Engineer: The binder covers a patch of helices, strands and loops that mixes charged side chains with hydrophobic ones. The target is a bacterial luciferase-like domain-containing protein, possibly just one domain of it, and the binder is a nanobody.

Target sequence: MEQLGKTTRPIGIHSPGFVATTDAEAQETLWPHYQTMFGRLGRERGWLPTTKDRYLEEIHHGSLYVGSPETVAKKIATTMRDLKIQRFDMKYSTGPVPHQALLTCIQLYGEKVIPMVHELLKA

Starting nanobody: EVQLVESGGGLVQAGGSLRLSCAASGSLALMKYMGWYRQAPGKQRVVVASISRSGFIEYSNSVKGRFTISRDNAKNTVYLQMNSLKPEDTAVYYCWLFMWNDAEYWGQGTQVTVSS

Backbone model:
């Protein structure tokens, strides 16, 4: 795992995400498992019910990193610049995602997403 | 560190209106949501309305159409306009702020009492 930067007081986040070959595939594969996990957690915390609209809002503008390697890499880089974050780690275990889909996600993240983020952060 | 200062609660007759305000200060760079929760006696504290950093707004079904959340970005202040109040809306209302790193911050709460 490669870490970006080494300034004093590094700010890092661990955010849920899921990578597949296409945006549509990633979103469709994760949705039922996201709904199960965050539905349970939300009832415990008094949150509103999990809806498709909030899922998509979190993907497009929030802290959910879901999509193709290019989409996810661009979002991570944008997040790191906008929020002044020096370290980003993806949390793959969002609900009971099938094992093969998880292994593919890990491979795409390491092989494609991480190198793209490094290139995007070079100014 | 984040501080939330609420105002606007009080006693009102059913059918009336109140407007709550919550000013946020401190380290707000990671802010993801602001919103309002309420807690009636003996009940779980639950969300009433929320507004995301991007402006995405959600309401609980019990207040939809009657309450309006809004935000003044220049003042980091969120408002809850509460119209057509019912006795069931009686609760302590808490300002809430949620961060990208999952940190939560709460105001001290303001009482809203709706008499029949």
């Amino acid at each position: 795992m490669e870490q970006l930067g080494k300034t004093t007081r590094p700010i890092g986040i661990h955010s849920p995400g899921f990578v597949a070959t296409t945006d549509a595939e990633a979103q469709e594969t994760l949705w039922p498992h996201y709904q199960t996990m965050f539905g349970r957690l939300g009832r415990e915390r008094g949150w509103l019910p999990t809806t498709k609209d909030r899922y998509l809002e979190e993907i497009h503008h929030g802290s959910l990193y879901v999509g193709s390697p290019e989409t996810v890499a661009k979002k991570i880089a944008t997040t790191m610049r906008d929020l002044k974050i020096q370290r980003f780690d993806m949390k793959y275990s969002t609900g009971p995602v099938p094992h093969q889909a998880l292994l593919t996600c890990i491979q795409l993240y390491g092989e494609k997403v991480i190198p793209m983020v490094h290139e995007l952060l070079k100014a | 560190e984040v501080q939330l200062v609420e105002s606007g609660g009080g006693l009102v007759q059913a059918g009336g209106s109140l407007r709550l305000s919550c000013a946020a200060s401190g380290s707000l760079a990671l802010m993801k949501y602001m919103g309002w929760y309420r807690q009636a006696p003996g009940k779980q504290r639950v969300v009433v309305a929320s507004i995301s950093r991007s402006g995405f707004i959600e309401y609980s079904n019990s207040v939809k159409g009657r309450f309006t959340i809004s935000r003044d970005n220049a003042k980091n202040t969120v408002y809850l306009q509460m119209n057509s109040l019912k006795p069931e809306d009686t609760a302590v209302y808490y300002c809430w702020l949620f961060m990208w790193n999952d940190a939560e911050y709460w105001g001290q709460g303001t009482q809203v009492t709706v008499s029949s």

How do they meet?

Analyst: Every structure and outcome here is computed, and none comes from an experiment. Numbering runs sequentially along each chain, without an antibody scheme.

In the binder's CDR1 loop, L30 rests on target L83, K32 forms a salt bridge with target E58 and a hydrogen bond with target S63, and Y33 also bonds to target E58. In CDR2, S52 and S54 hydrogen-bond to target E57, F56 lies over target D53, R54 and E57, and the binder's own E58 pairs with target R54. In CDR3, W100 sits against target G62, S63 and L83 and bonds to target Y65. Framework residues Q44 and V47 meet the stretch from target R43 to L48.

Engineer: With that as the baseline, what do A29R and E104D do?

Analyst: This mutant is expected to be a stronger binder and becomes the baseline. A29 only grazes target L83, whereas the longer R29 hydrogen-bonds to its backbone and lies along target L83 and K84. D104 gives up a faint touch on target W47, and binder D102 gains a salt bridge with target K91. The arginine plausibly helps, but the two replacements are not separated here.

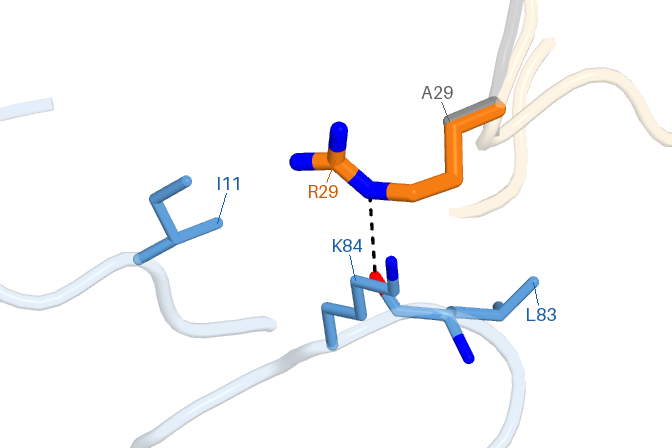
A29R beside target I11, L83 and K84, with the old side chain gray, the new one orange and target residues blue. In every panel, a dashed line is a polar contact in that particular model; the discussion ignores those that don't recur across predictions.

Engineer: What about R29G, K32P, Y33Q and N101A?

Analyst: A far weaker binder is predicted, so the baseline stays. G29 loses the hold on target L83 and K84, P32 loses the bonds to target E58 and S63, and Q33 turns from target E58 to R54. A101 drops a light contact with target I13. The pose shifts, and framework V47 loses its backbone bond to target G46. Stripping several CDR1 contacts at once probably unseats the nanobody.

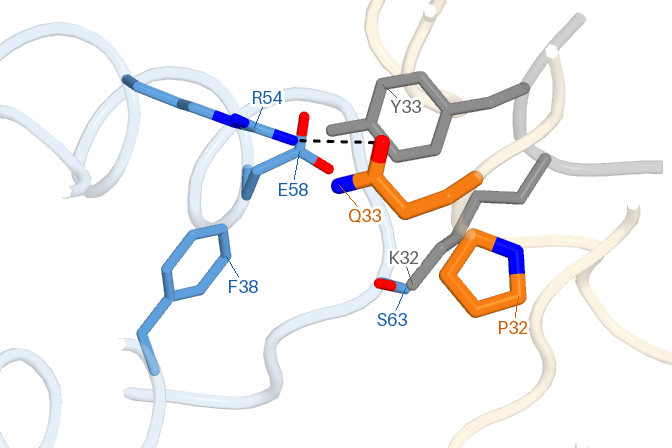
Y33Q and K32P with target F38, R54, E58 and S63.

Engineer: And S52N, F56R, F98N and M99D?

Analyst: Predicted binding is stronger, and all four carry forward. N52 keeps the hydrogen bond to target E57. R56 still leans on that glutamate, which may welcome a positive charge, though the like-charged target R54 is close. Positions 98 and 99 make no lasting contact before or after. Binder L30 gains target I13, and Y33 and S50 gain target W47, while K32 loses its salt bridge. The contacts single out no one replacement.

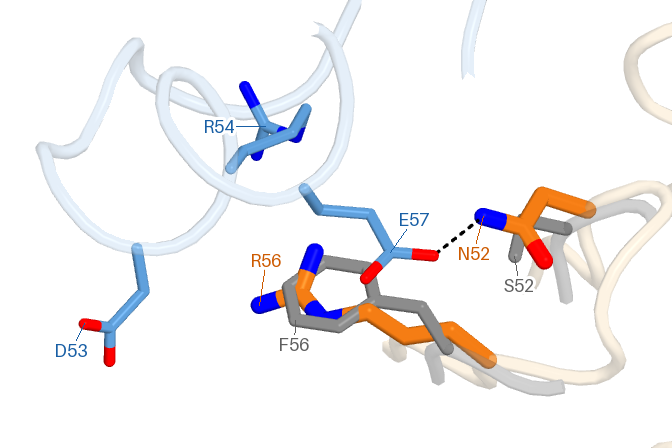
F56R and S52N with target D53, R54 and E57.

Engineer: What happens with R29A alone?

Analyst: It is expected to be a much weaker binder and is dropped. R29's backbone bond and packing at target L83 give way to a complex with no reliable placement. This suggests the long side chain matters in this baseline, although the starting design does dock with alanine there.

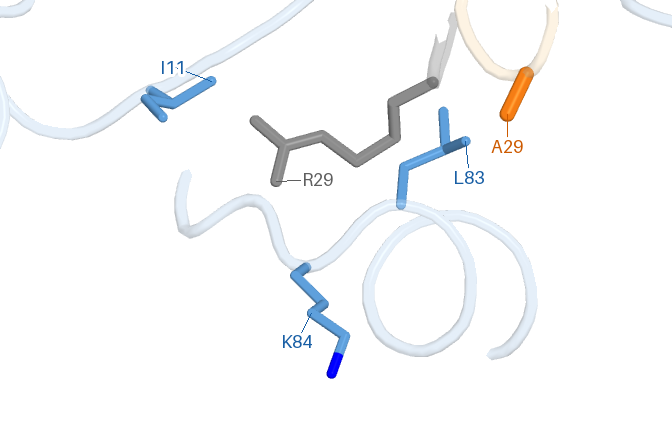
R29A near target I11, L83 and K84.

Engineer: How do S54T and D102I fare?

Analyst: The pair is predicted to bind far more weakly. T54 loses serine's hydrogen bond to target E57. I102 trades a salt bridge with target R45 for hydrophobic contact with target P16, F38 and W47, while binder Y33 and S50 come off that tryptophan. The added packing apparently cannot repay what is lost, and the baseline stands.

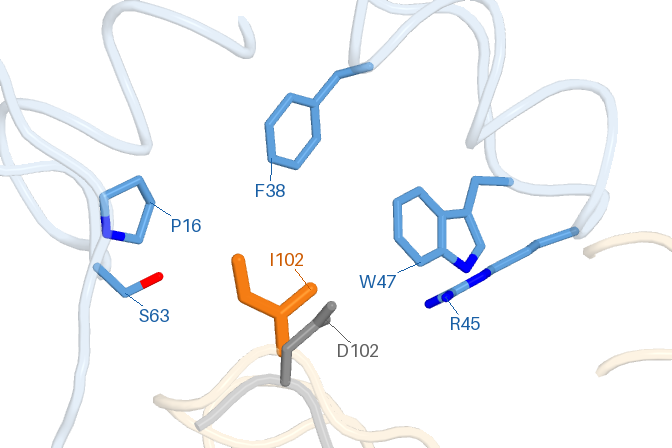
D102I among target P16, F38, R45, W47 and S63.

Engineer: What does S50A do?

Analyst: It gives an expected stronger binder, the new baseline. Both side chains rest against target W47, but alanine has no hydroxyl to bury, which may suit the aromatic ring better. Elsewhere, binder L30 reaches target I11, K32 regains its salt bridge with target E58, and R56 forms one with target D53.

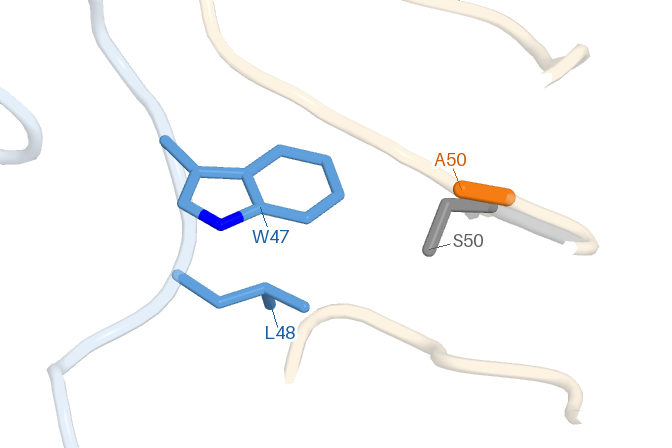
S50A beside target W47 and L48.

Engineer: What of K32R, R56F, W100F and D104E?

Analyst: Modelled binding is far weaker, and none is kept. R32 preserves lysine's bonds, and position 104 stays out of contact. F56, however, gives up salt bridges with target D53 and E57. F100 loses contact with target T79 and, lacking tryptophan's ring nitrogen, the hydrogen bond to target Y65. Those losses are the likelier causes.

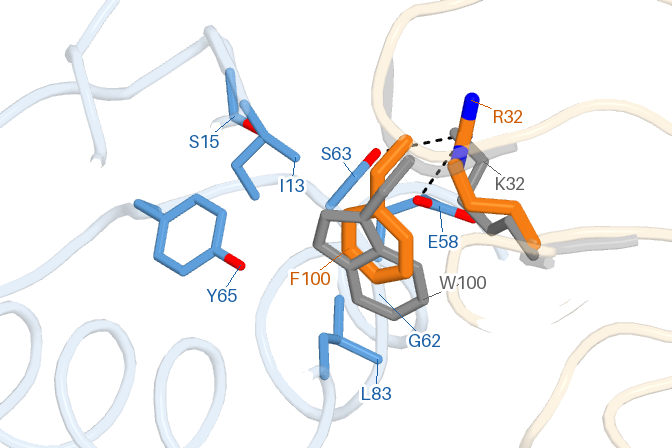
W100F and K32R with target I13, E58, S63, Y65 and L83.

Engineer: Suppose the replacements are R29I, Y33R, R56F and W100Y.

Analyst: That mutant is expected to be a far weaker binder. I29 lets go of target L83 and K84. R33 leaves target W47 and E58 and ends up near the positive target R54, while F56 forfeits arginine's salt bridges. Y100 moves from the tryptophan's site to target F38 and E58 as the pose shifts. The damage is too widespread to pin on one replacement.

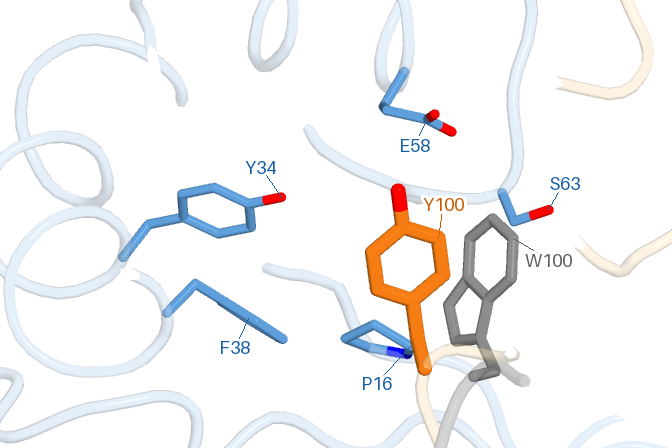
W100Y with target P16, Y34, F38, E58 and S63, the old binder laid onto the new pose.

Engineer: How about K32R, A50S, R56F and W100F?

Analyst: A weaker binder than the baseline is expected. R32 again keeps its bonds to target E58 and S63, but S50 slips off target W47, F56 loses the salt bridges, and F100 loses target Y65 and T79. The contacts do not explain why the drop is smaller than in the related mutant carrying D104E.

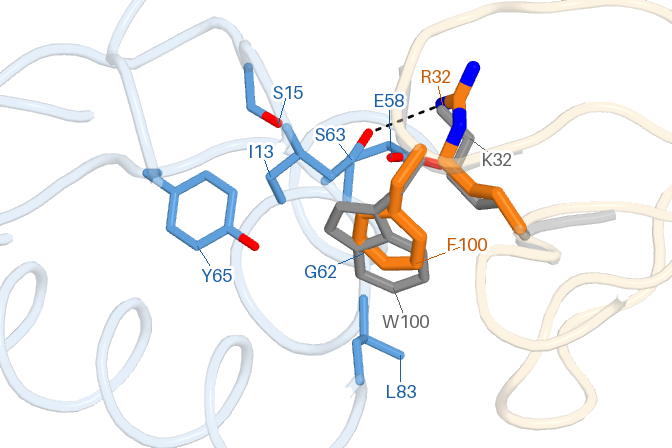
W100F and K32R against target I13, E58, G62, S63, Y65 and L83.

Engineer: And R53V with R56H?

Analyst: Predicted binding falls sharply, leaving the baseline in place. V53 no longer reaches target L83 as arginine does. H56 hydrogen-bonds to target E57 but loses the salt bridges to it and to target D53, and binder K32 loses its own bridge. A mostly neutral histidine is probably a poorer partner for these acids, though the valine may share the blame.

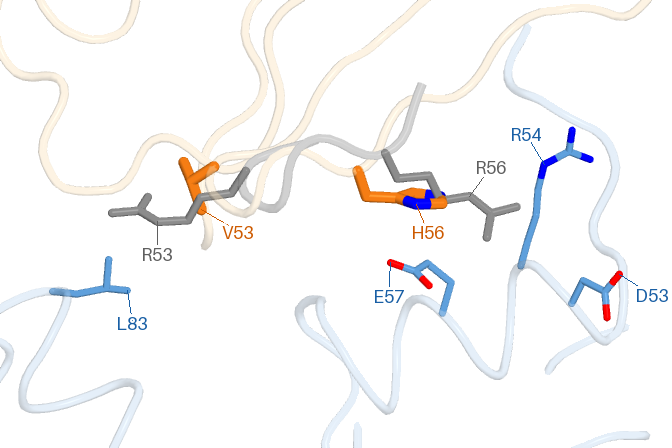
R56H and R53V with target D53, R54, E57 and L83.

Engineer: What comes of N52K and Y59V?

Analyst: They are expected to make a weaker binder. K52 replaces a hydrogen bond to target E57 with salt bridges to target E57 and E58. Yet binder K32, S54 and R56 lose their bonds to target E58, E57 and D53 respectively, so the lysine may compete with its neighbours for acids already engaged. V59 also loses a slight touch on target L48.

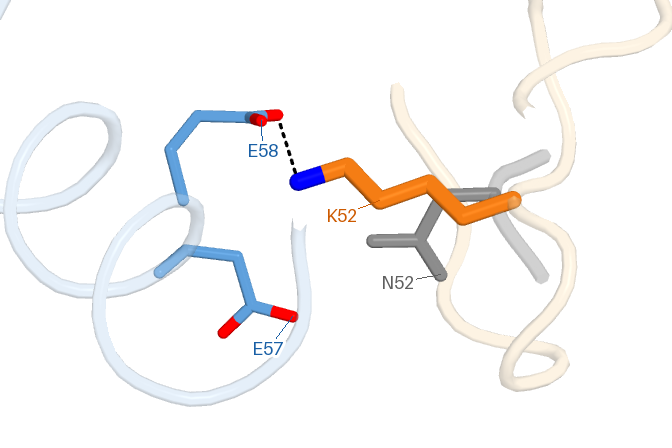
N52K beside target E57 and E58.

Engineer: What about W100S by itself?

Analyst: The prediction is a far weaker binder. In the baseline, W100 nestles among target I13, G62, S63, T79 and L83 and hydrogen-bonds to target Y65. With serine, no dependable pose emerges, presumably because so small a side chain leaves that site empty.

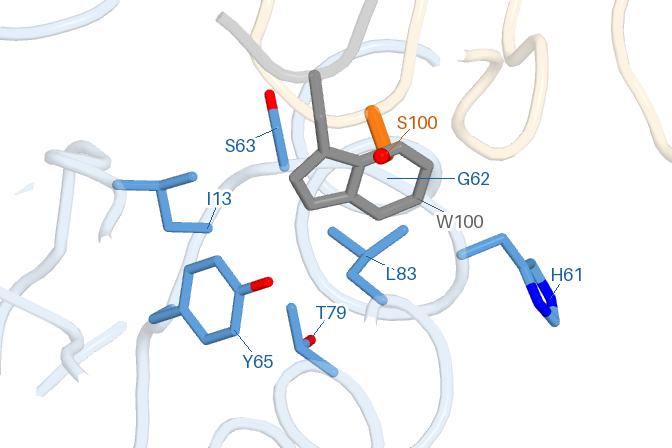
W100S with target I13, G62, S63, Y65, T79 and L83.

Engineer: And E58M, on the binder?

Analyst: This too is expected to bind much more weakly. The glutamate lies against target L48 and R54 and pairs with the arginine's charge. Methionine could supply packing but no charge, and the mutant has no convincing placement, which suggests the salt bridge matters.

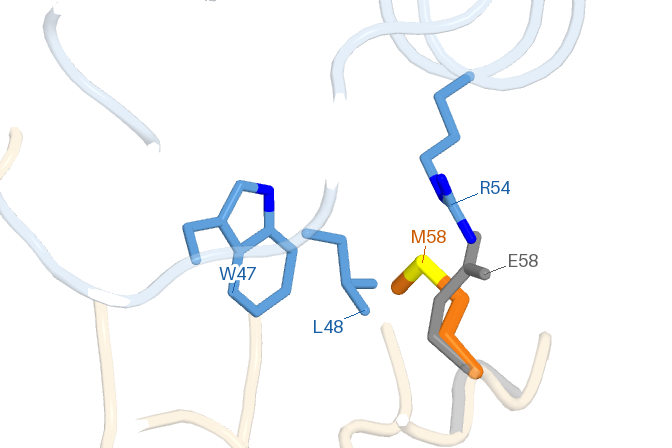
E58M with target W47, L48 and R54, the mutant laid onto the earlier pose.

Engineer: How does K32N compare?

Analyst: It is predicted to be a far weaker binder. Lysine bonds to target E58 and S63, while the short, neutral asparagine merely brushes target S63, and the nanobody adopts a different pose. Reach and positive charge both seem useful here, consistent with arginine keeping those bonds.

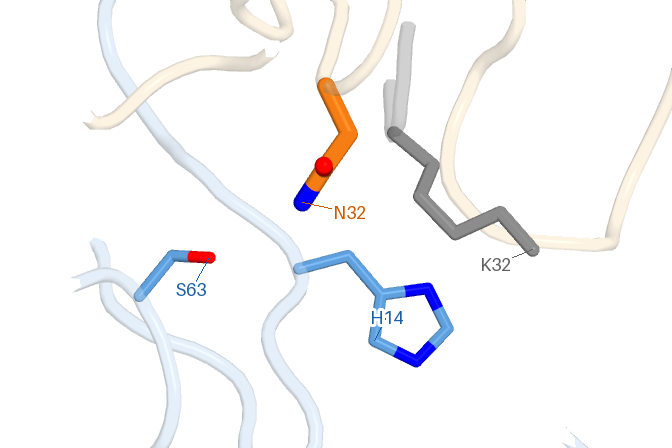
K32N near target H14 and S63, the old binder laid onto the new pose.

Engineer: What does W100R give?

Analyst: An expected weaker binder, so tryptophan stays. R100 retains contact with target I13, S63 and L83 and the bond to target Y65, but loses target G62 and T79. Binder K32 loses its bonds as well. A long hydrogen-bond donor seems to replace part of the ring's role, which would explain a milder loss than with serine.

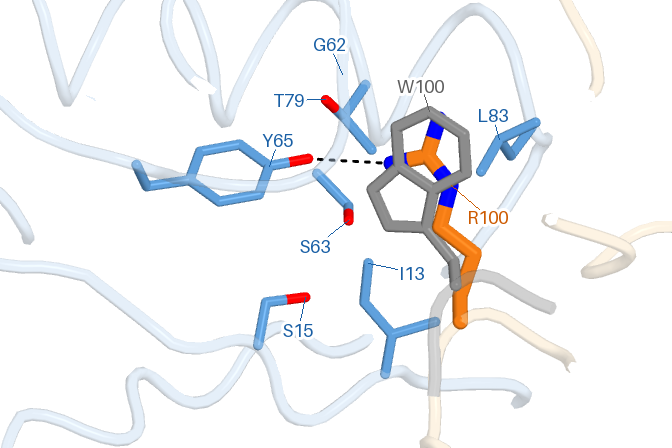
W100R among target I13, G62, S63, Y65, T79 and L83.

Engineer: What about Y33R, A50S, R56F and W100Y?

Analyst: Much weaker binding is predicted. R33 makes a salt bridge with target E58, but binder K32 loses its bridge to that same acid. Neither R33 nor S50 holds target W47, F56 lacks arginine's charge pairs, and Y100 loses target G62, T79 and Y65. The new bridge apparently falls well short of compensating.

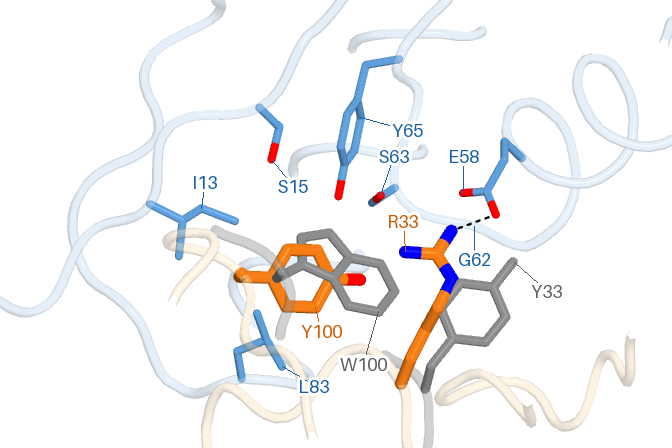
W100Y and Y33R with target I13, E58, S63, Y65 and L83.

Engineer: And R29G, L30V, Y33L and N52Q?

Analyst: The mutant is expected to be a far weaker binder. In the baseline, R29 and L30 cover the area around target L83, Y33 spans target W47 and E58, and N52 bonds to target E57. The mutant yields no trustworthy pose, so its contacts cannot show which replacement costs most.

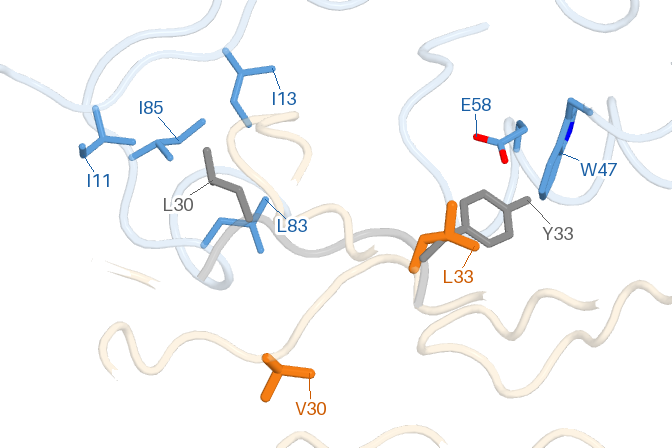
Y33L and L30V with target I11, I13, W47, E58 and L83, the mutant laid onto the earlier pose.

Engineer: How do R29T and L30G do?

Analyst: Expected binding is far weaker, and the baseline is unchanged. R29 lies along target L83 and K84, and L30 against target I11, I13 and L83. With both shortened, the nanobody finds no reliable position, probably because it cannot cover this hydrophobic patch.

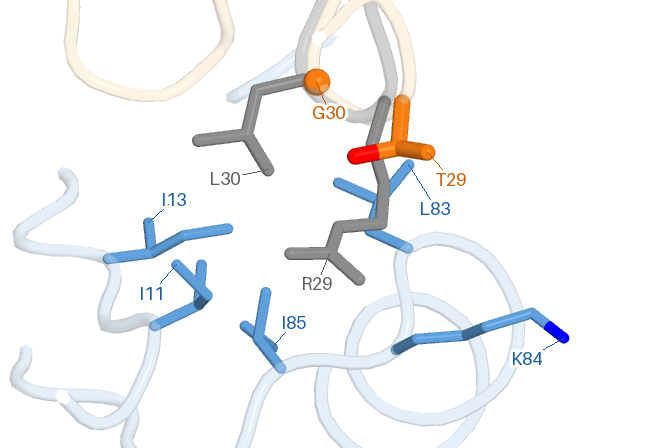
L30G and R29T with target I11, I13, L83, K84 and I85, the mutant laid onto the earlier pose.

Engineer: Which design comes out best overall?

Analyst: The one carrying A29R, S50A, S52N, F56R, F98N, M99D and E104D. It is expected to be a far stronger binder than the start, and its interface is predicted with confidence.

Final nanobody: EVQLVESGGGLVQAGGSLRLSCAASGSLRLMKYMGWYRQAPGKQRVVVAAINRSGRIEYSNSVKGRFTISRDNAKNTVYLQMNSLKPEDTAVYYCWLNDWNDADYWGQGTQVTVSS

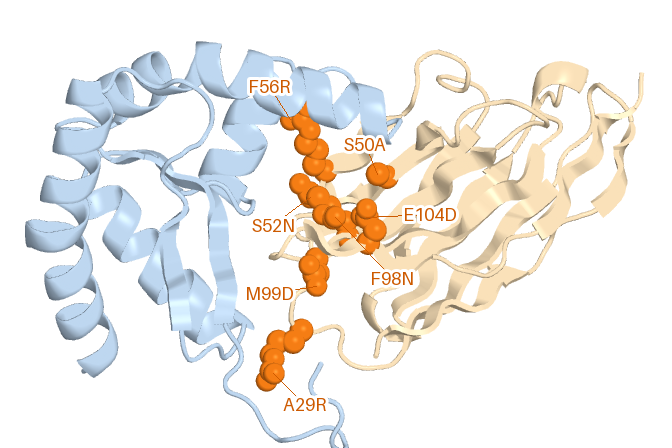
The whole final complex, with the target pale blue, the binder pale orange and side chains that differ from the start as orange spheres.

Engineer: So what does this target want from a binder?

Analyst: The predictions favor large side chains around target I13 and L83: tryptophan at binder position 100, which also bonds to target Y65, and arginine at 29. Binder L30 and R53 pack there too, though they are only changed alongside other residues. Against target W47, alanine is favored over serine at 50, with binder Y33 and V47 also on the ring.

The charged surface is best matched by K32 for target E58, N52 and S54 for target E57, R56 for target D53 and E57, binder E58 for target R54, and D102 for target R45. Among these, only binder K32 and E58 are supported by single replacements.

The predictions disfavor shrinking positions 29 or 100 and neutralizing 32 or 58. More tentatively, they advise against trading salt bridges for hydrophobic contact, or adding positive charges that compete for acids the binder already holds.